Researcher: The target is a response regulatory domain-containing protein from Alphaproteobacteria.

Target sequence: MSQHAGPVLVVDDDDAVRNSLKFALELEGLSVRLYKGAAEILAEADLPRHGCLVIDDAVAGMDGIELVRQLRQRQIRYPAILITSRANHRLRGKAPCPAFQTVLEKPLQDGRLLDSIHLALATVPADLRETP

Starting minibinder: GARAVDLRVRLEGDRVRMQRRDDPEGWHDFPAERPSRPPRPDRVVRVRLPRPGRSAGVATLRRELLRLVADSPALRAAVDRFLAYFAAVVQ

In silico complex, binder last:
Amino acid sequence: MSQHAGPVLVVDDDDAVRNSLKFALELEGLSVRLYKGAAEILAEADLPRHGCLVIDDAVAGMDGIELVRQLRQRQIRYPAILITSRANHRLRGKAPCPAFQTVLEKPLQDGRLLDSIHLALATVPADLRETP
Amino acid sequence: GARAVDLRVRLEGDRVRMQRRDDPEGWHDFPAERPSRPPRPDRVVRVRLPRPGRSAGVATLRRELLRLVADSPALRAAVDRFLAYFAAVVQ
Repeated sequence: MSQHAGPVLVVDDDDAVRNSLKFALELEGLSVRLYKGAAEILAEADLPRHGCLVIDDAVAGMDGIELVRQLRQRQIRYPAILITSRANHRLRGKAPCPAFQTVLEKPLQDGRLLDSIHLALATVPADLRETP
Repeated sequence: GARAVDLRVRLEGDRVRMQRRDDPEGWHDFPAERPSRPPRPDRVVRVRLPRPGRSAGVATLRRELLRLVADSPALRAAVDRFLAYFAAVVQ
């Protein structure tokens, strides 16, 4: 049933964070792909047509805005959720931008992440995901 | 839709591992930042996360995990970090 929801593409250089998110999101029936940083996700030739991008802004190795821009050059338009520290939630002088559908501050102490993911995935019809 | 999931939780040395009962090949690890002691004997704990009232299920998992790692500050830190992200998802 919800096994078809997603994928959620998590970009974070912290192994513990990536593995924790994968475990929790899969319990909610979402498929998850993990990436250590922007270079790894950009190097993958078999990226899904639709999905939800979850980015940690401080440790991705590339500005999250630039990652979204480069994906768009490949005609990939994932709705993106930025997870940021309180000190960095504005990307240090960068205005909030349309590249991110949602910006969430650490620590993530409520269900805001799952709700944001569901909202992001709901803006991309699930029937367009796989079967051309 | 909410889901009830059976989890098998195991302490293997300085690692806490969890497995969904319906995932026979997968273990999800909480790597300790500093495994500095010989491995401890394993302990298997089954935890059920009932779909209604997820906060109750999170509290159950928190209690069981913290009990397993009470005497290891490195594992407590790893468990606390997992629980912060887990709760943010499954609330």

Modeller: All structures and binding effects here are computed, and none is measured.

Researcher: Is binding to the target preserved in the D29S+F82L variant?

Modeller: No, predicted binding falls sharply. Phe82, in the binder's second helix, rests against the target's Ser20 and Phe23, while Asp29, in its third strand, only grazes the target's Asn19. The variant has no reliable placement on the target. Leucine may cover that surface less well than a ring, but the two changes can't be separated. We keep the starting design.

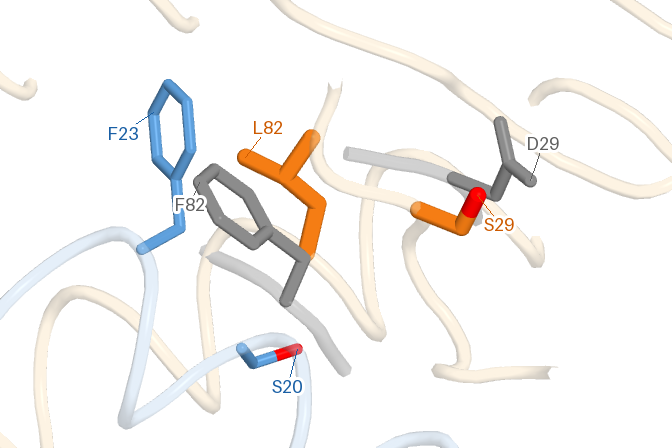
F82L and D29S laid onto the earlier pose near target Ser20 and Phe23, with old side chains gray, new ones orange and target residues blue. These views use one predicted model apiece and draw its polar contacts as dashes; some don't hold up in repeat predictions, and the text doesn't count them.

Researcher: Could R20Q+F86E cost the binder some of its grip?

Modeller: Yes, the predicted grip loosens greatly. The binder's Arg20, in its second strand, lies against the target's Leu27, and its helical Phe86 covers the target's Phe23, Ala24 and Leu27. No trustworthy complex emerges after the changes. A carboxylate is probably a poor match for that greasy patch.

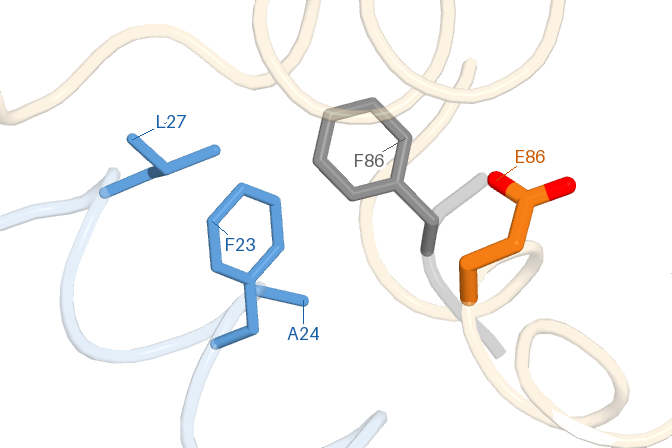
F86E beside target Phe23, Ala24 and Leu27.

Researcher: Does A87V+V89Y give better affinity than the best design so far?

Modeller: No, much poorer predicted affinity. Near the end of the binder's second helix, Ala87 just brushes the target's Asp110, and Val89 nestles among the target's Ala24, Leu25 and Leu114. The variant's position is uncertain, perhaps because tyrosine is too bulky for that niche.

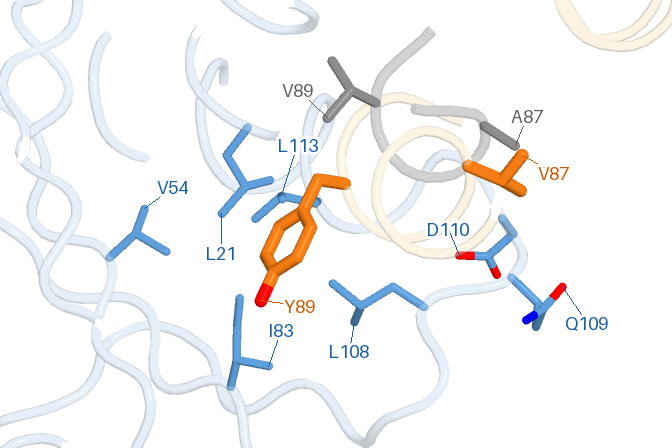
V89Y and A87V laid onto the earlier pose, with target residues including Leu21, Leu108, Asp110 and Leu113.

Researcher: Suppose someone swapped in H28F+Y85N. Would that be an upgrade?

Modeller: No, a large predicted downgrade. In the binder's third strand, His28 touches the target's Phe23, and Phe28 extends that to Asn19 and Lys22. But the binder's helical Tyr85 sits against the target's Val17, Leu21 and Leu108, whereas Asn85 only skims Val17 and Ser20. Uncovering that hydrophobic site is the likelier cause.

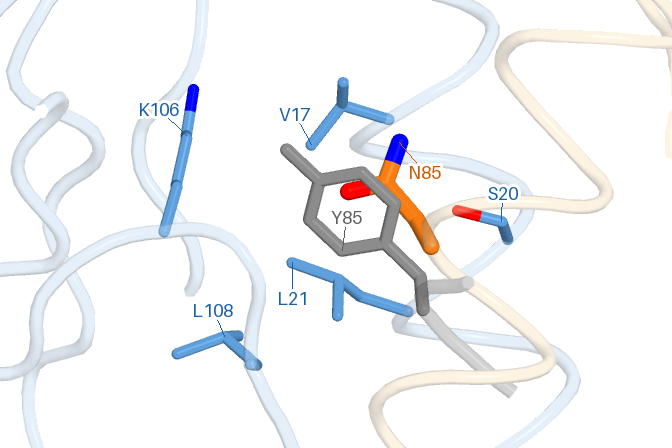
Y85N among target Val17, Ser20, Leu21, Lys106 and Leu108.

Researcher: Does binding hold up in the R3A+P31R variant?

Modeller: It is predicted to hold up and improve. Binder position 3, in a loop, makes no lasting contact either way. Neither does Pro31 in the third strand, but Arg31 lightly touches the target's Asp15, and the binder's Phe30 now leans on Asp15 too. Replacing proline may help the strand settle there, though neither change is tested alone. Both are carried forward.

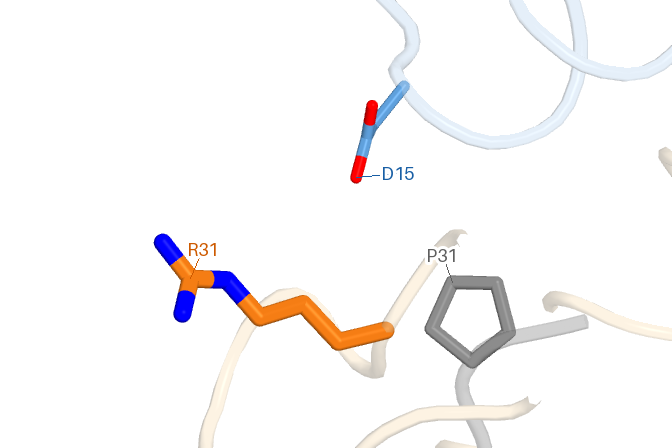
P31R near target Asp15.

Researcher: Could Y85E+V89A weaken the grip?

Modeller: Yes, it is predicted to weaken greatly. In the best design so far, the binder's Tyr85 contacts the target's Val17, Leu21, Ile83 and Leu108 and hydrogen-bonds to Asp56 and Lys106. The binder's Val89 meets the target's Ala24 and Leu25. The variant finds no dependable fit, plausibly because both changes remove hydrophobic surface and glutamate brings like charge toward Asp56.

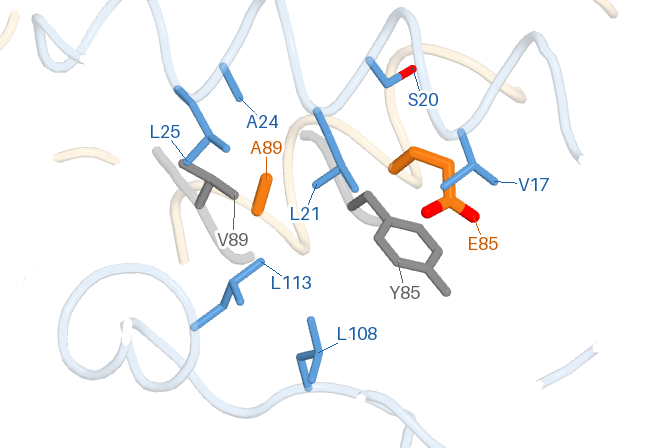
Y85E and V89A with target residues including Val17, Leu21, Ala24, Leu25 and Leu108.

Researcher: Does R81N+A88E raise affinity?

Modeller: No, computed affinity is far lower. Both sit in the binder's second helix. Arg81 forms a salt bridge with the target's Asp14, which Asn81 reduces to a hydrogen bond. Ala88 touches the target's Leu108 and shares a backbone hydrogen bond with Gly111. Glu88 keeps Leu108, adds Gln109 and bonds to the backbone from Gly111 to Leu113. Meanwhile, the binder's Tyr85 loses its bond to the target's Lys106, and its Phe82 leaves Asn19. The new bonds apparently don't repay the losses.

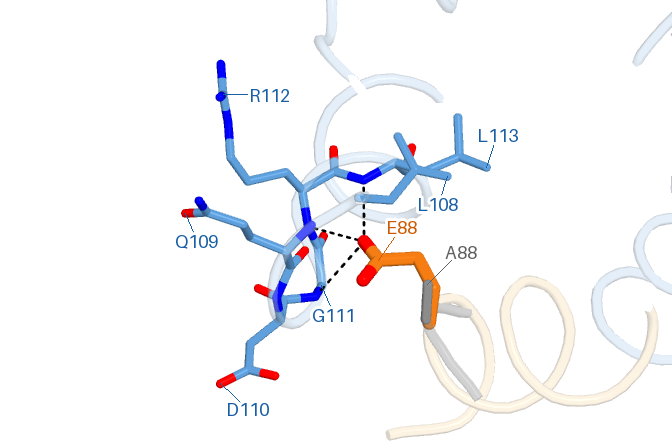
A88E beside the target stretch from Leu108 to Leu113.

Researcher: Would swapping in L49K+F86W be an upgrade?

Modeller: No, a major downgrade in the prediction. Binder position 49, in the fourth strand, only grazes the target's Leu27 either way. Trp86 keeps Phe86's contacts with the target's Ser20, Phe23, Ala24 and Leu27. Elsewhere, contacts shift: the binder's Arg54 loses its salt bridge to the target's Glu28, and its Val89 leaves Leu25. The bigger ring may nudge the helix, though the lysine could also be responsible.

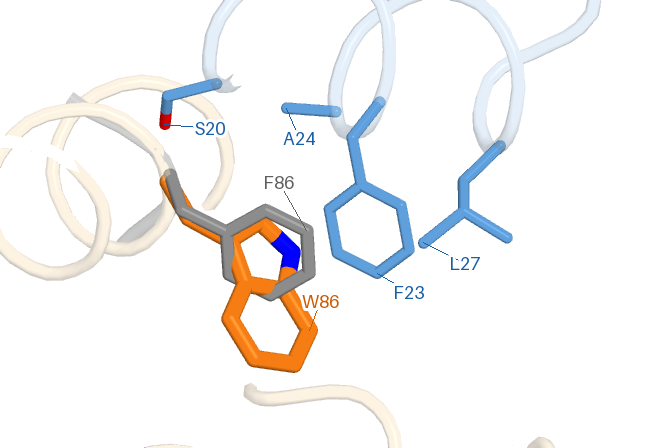
F86W beside target Ser20, Phe23, Ala24 and Leu27.

Researcher: Is binding preserved with F86D alone?

Modeller: No, it is predicted to drop steeply, and the binder has no convincing docked position. This isolates binder position 86. Aspartate replaces the ring covering the target's Phe23, Ala24 and Leu27, and burying a charge there is likely costly, as with glutamate earlier.

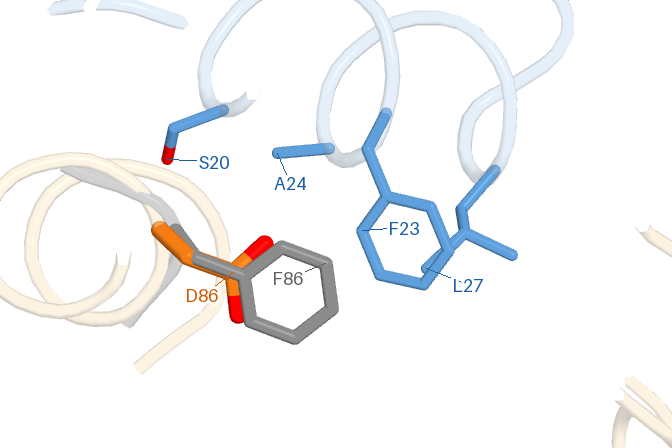
F86D facing target Ser20, Phe23, Ala24 and Leu27.

Researcher: Could D29A+F82R cost some grip?

Modeller: Yes, a great deal in the model. The binder's Asp29 has a backbone hydrogen bond with the target's Asn19, and its Phe82 lies over Asn19 and Ser20. The variant can't be placed with confidence. Alanine could keep a backbone bond, so I suspect the lost ring, although Asp29 was also replaced alongside F82L.

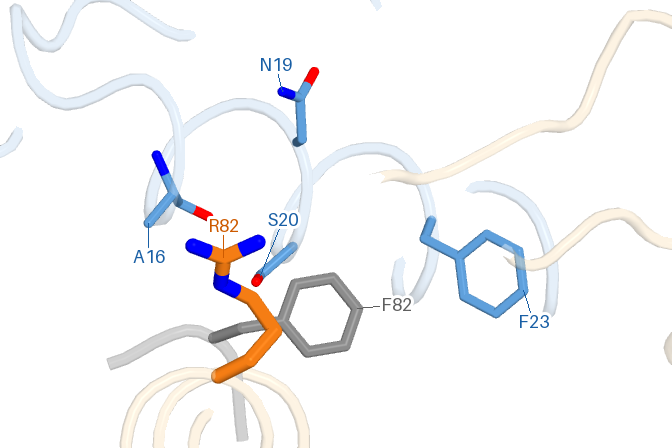
F82R near target Ala16, Asn19, Ser20 and Phe23.

Researcher: Does F86Y give better affinity than the best design so far?

Modeller: Yes, better predicted affinity, and we keep it. Like Phe86, the binder's Tyr86 covers the target's Phe23 and Ala24 and has a backbone hydrogen bond with Ser20, though it lets go of Leu27. The binder's Phe82 gains contact with Phe23, while hydrogen bonds to the target's Lys106 and Gly111 drop out. The added hydroxyl is the only change, but the contacts don't explain its benefit.

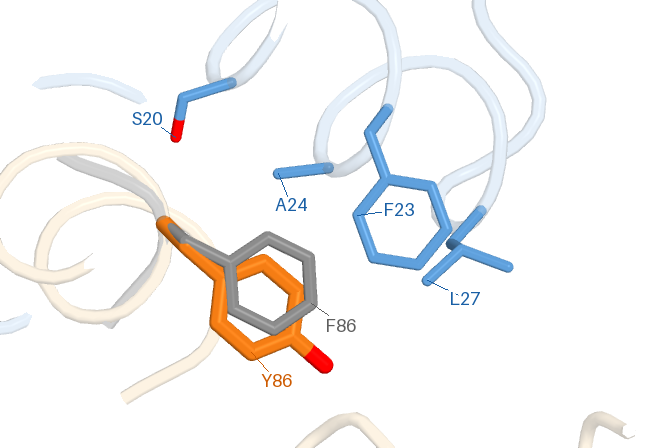
F86Y beside target Ser20, Phe23, Ala24 and Leu27.

Researcher: Suppose we put in H28N+F82Y. Is that an upgrade?

Modeller: No, more of a wash by prediction, so it isn't kept. Compared with His28, the binder's Asn28 still touches the target's Phe23 and trades Lys22 for Asn19, bonding to its backbone. Tyr82 keeps Phe82's contacts with the target's Ala16, Asn19 and Ser20 but loses Phe23. Gains and losses may cancel.

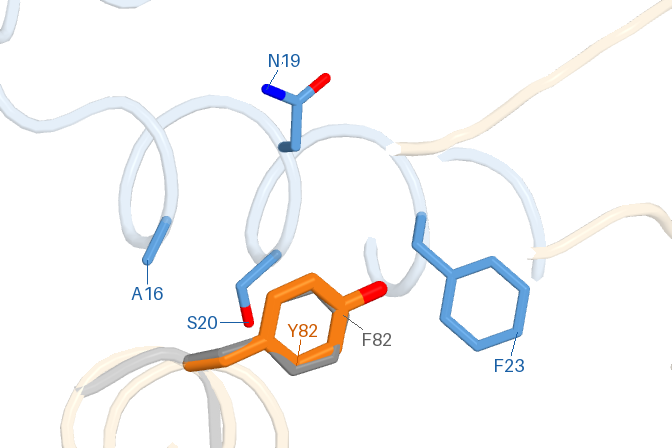
F82Y near target Ala16, Asn19, Ser20 and Phe23.

Researcher: Is binding preserved in the E12A+R31P variant?

Modeller: No, predicted binding is greatly reduced. Binder position 12, in the first strand, has no stable contact before or after. With proline back at 31, the light touch on the target's Asp15 disappears, the binder's Phe30 leaves Asp15 and Ala16, and its Arg81 lies less closely on Asp14. This mirrors the R3A+P31R step and suggests that proline, which lacks a backbone NH, disturbs this strand.

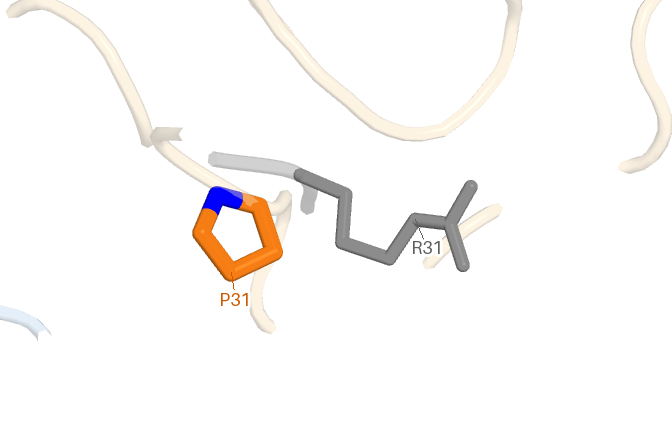
R31P with the old binder laid onto the new pose, and no target residue near enough to draw.

Researcher: Could D29H+A88V loosen the grip?

Modeller: No, the predicted grip stays about as before. The binder's His29 keeps Asp29's backbone bond with the target's Asn19. Val88 touches the target's Leu108 as alanine does, and regains the backbone bond with Gly111. Both swaps seem tolerated, but neither is adopted.

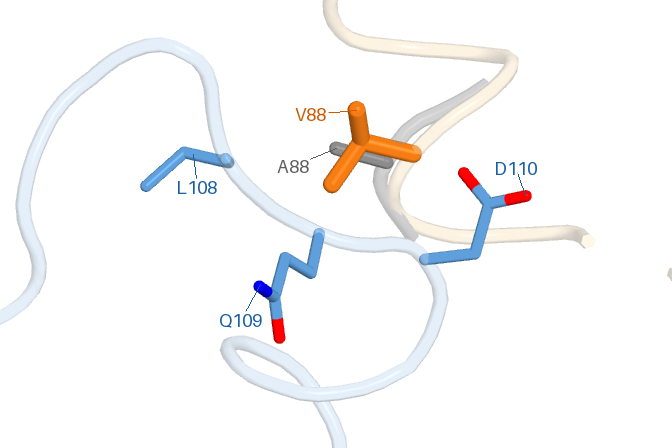
A88V beside target Leu108, Gln109 and Asp110.

Researcher: Does D29N+Y86L improve affinity?

Modeller: No, modelled affinity is much poorer. The binder's Asn29 retains the bond with the target's Asn19, and Leu86 meets Ser20, Phe23 and Ala24 just as tyrosine does. The binder's Phe82 does slip off the target's Ala16, but that hardly explains so large a drop. Position 86 may need a flat ring.

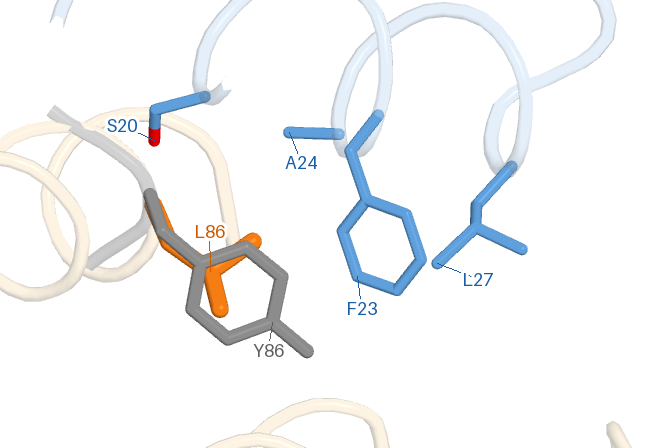
Y86L beside target Ser20, Phe23, Ala24 and Leu27.

Researcher: Would F82Y+Y86F be an upgrade?

Modeller: No, a predicted downgrade. The binder's Tyr82 again loses the target's Phe23, while Phe86 recovers Leu27. Even with a new salt bridge from the binder's Arg51 to the target's Glu28, moving the hydroxyl doesn't pay. That fits the earlier preference for tyrosine at 86.

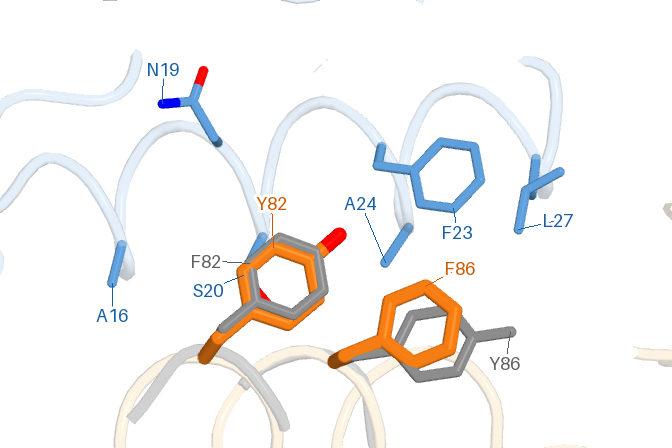
F82Y and Y86F along target Ala16, Asn19, Ser20, Phe23, Ala24 and Leu27.

Researcher: Is binding preserved with H28Y+A78P?

Modeller: Preserved and improved, by prediction, so both are kept. The binder's Tyr28 retains histidine's contacts with the target's Lys22 and Phe23, adds Asn19 and hydrogen-bonds to Glu26. The binder's Arg31 also gains a backbone bond with the target's Asp15. Position 78, in the second helix, only brushes the target's Ala16 as either residue. Tyrosine's longer reach is the likelier explanation, though proline may contribute.

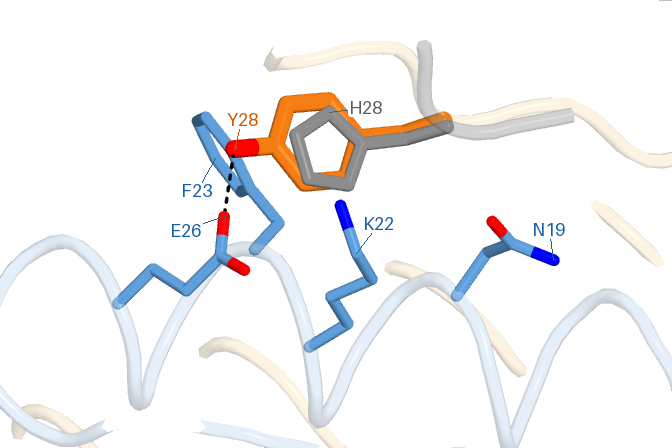
H28Y among target Asn19, Lys22, Phe23 and Glu26.

Researcher: Which design is best overall?

Modeller: The one carrying R3A+H28Y+P31R+A78P+F86Y. It is predicted to bind far better than the start, with a confidently modelled interface.

Final sequence: GAAAVDLRVRLEGDRVRMQRRDDPEGWYDFRAERPSRPPRPDRVVRVRLPRPGRSAGVATLRRELLRLVADSPALRAPVDRFLAYYAAVVQ

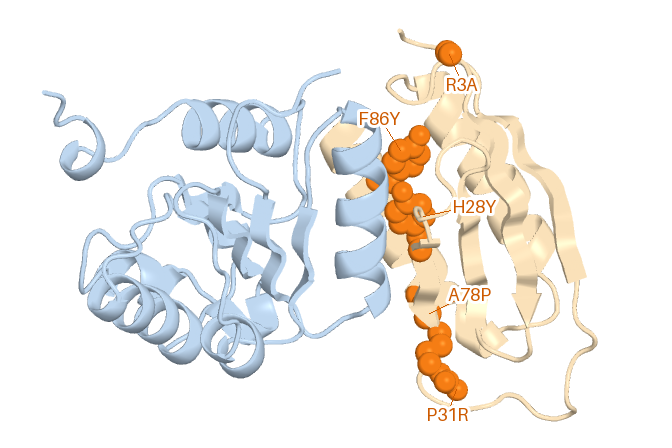
The final complex, with the target pale blue, the binder pale orange and side chains that differ from the start as orange spheres.

Researcher: What does this target want from a binder?

Modeller: The predictions favor covering the target's helix from Asp15 to Leu27 with a binder helix and sheet, and reaching across to Leu108. On the binder's helix, they favor an aromatic ring at 82, Tyr85 for hydrophobic contact and hydrogen bonds to the target's Asp56 and Lys106, tyrosine over phenylalanine at 86, and compact valine at 89. Arg81 pairs with the target's Asp14, and alanine or valine suits 88. On the sheet, they favor Tyr28 reaching the target's Glu26, with Phe30 and Arg31 beside Asp15.

They disfavor acidic residues at 85, 86 or 88, leucine or tryptophan at 86, a nonaromatic residue at 82, a bulky ring at 89 and proline at 31. Only the preference for tyrosine and the penalty for aspartate at 86 come from single changes; the rest is inferred from pairs.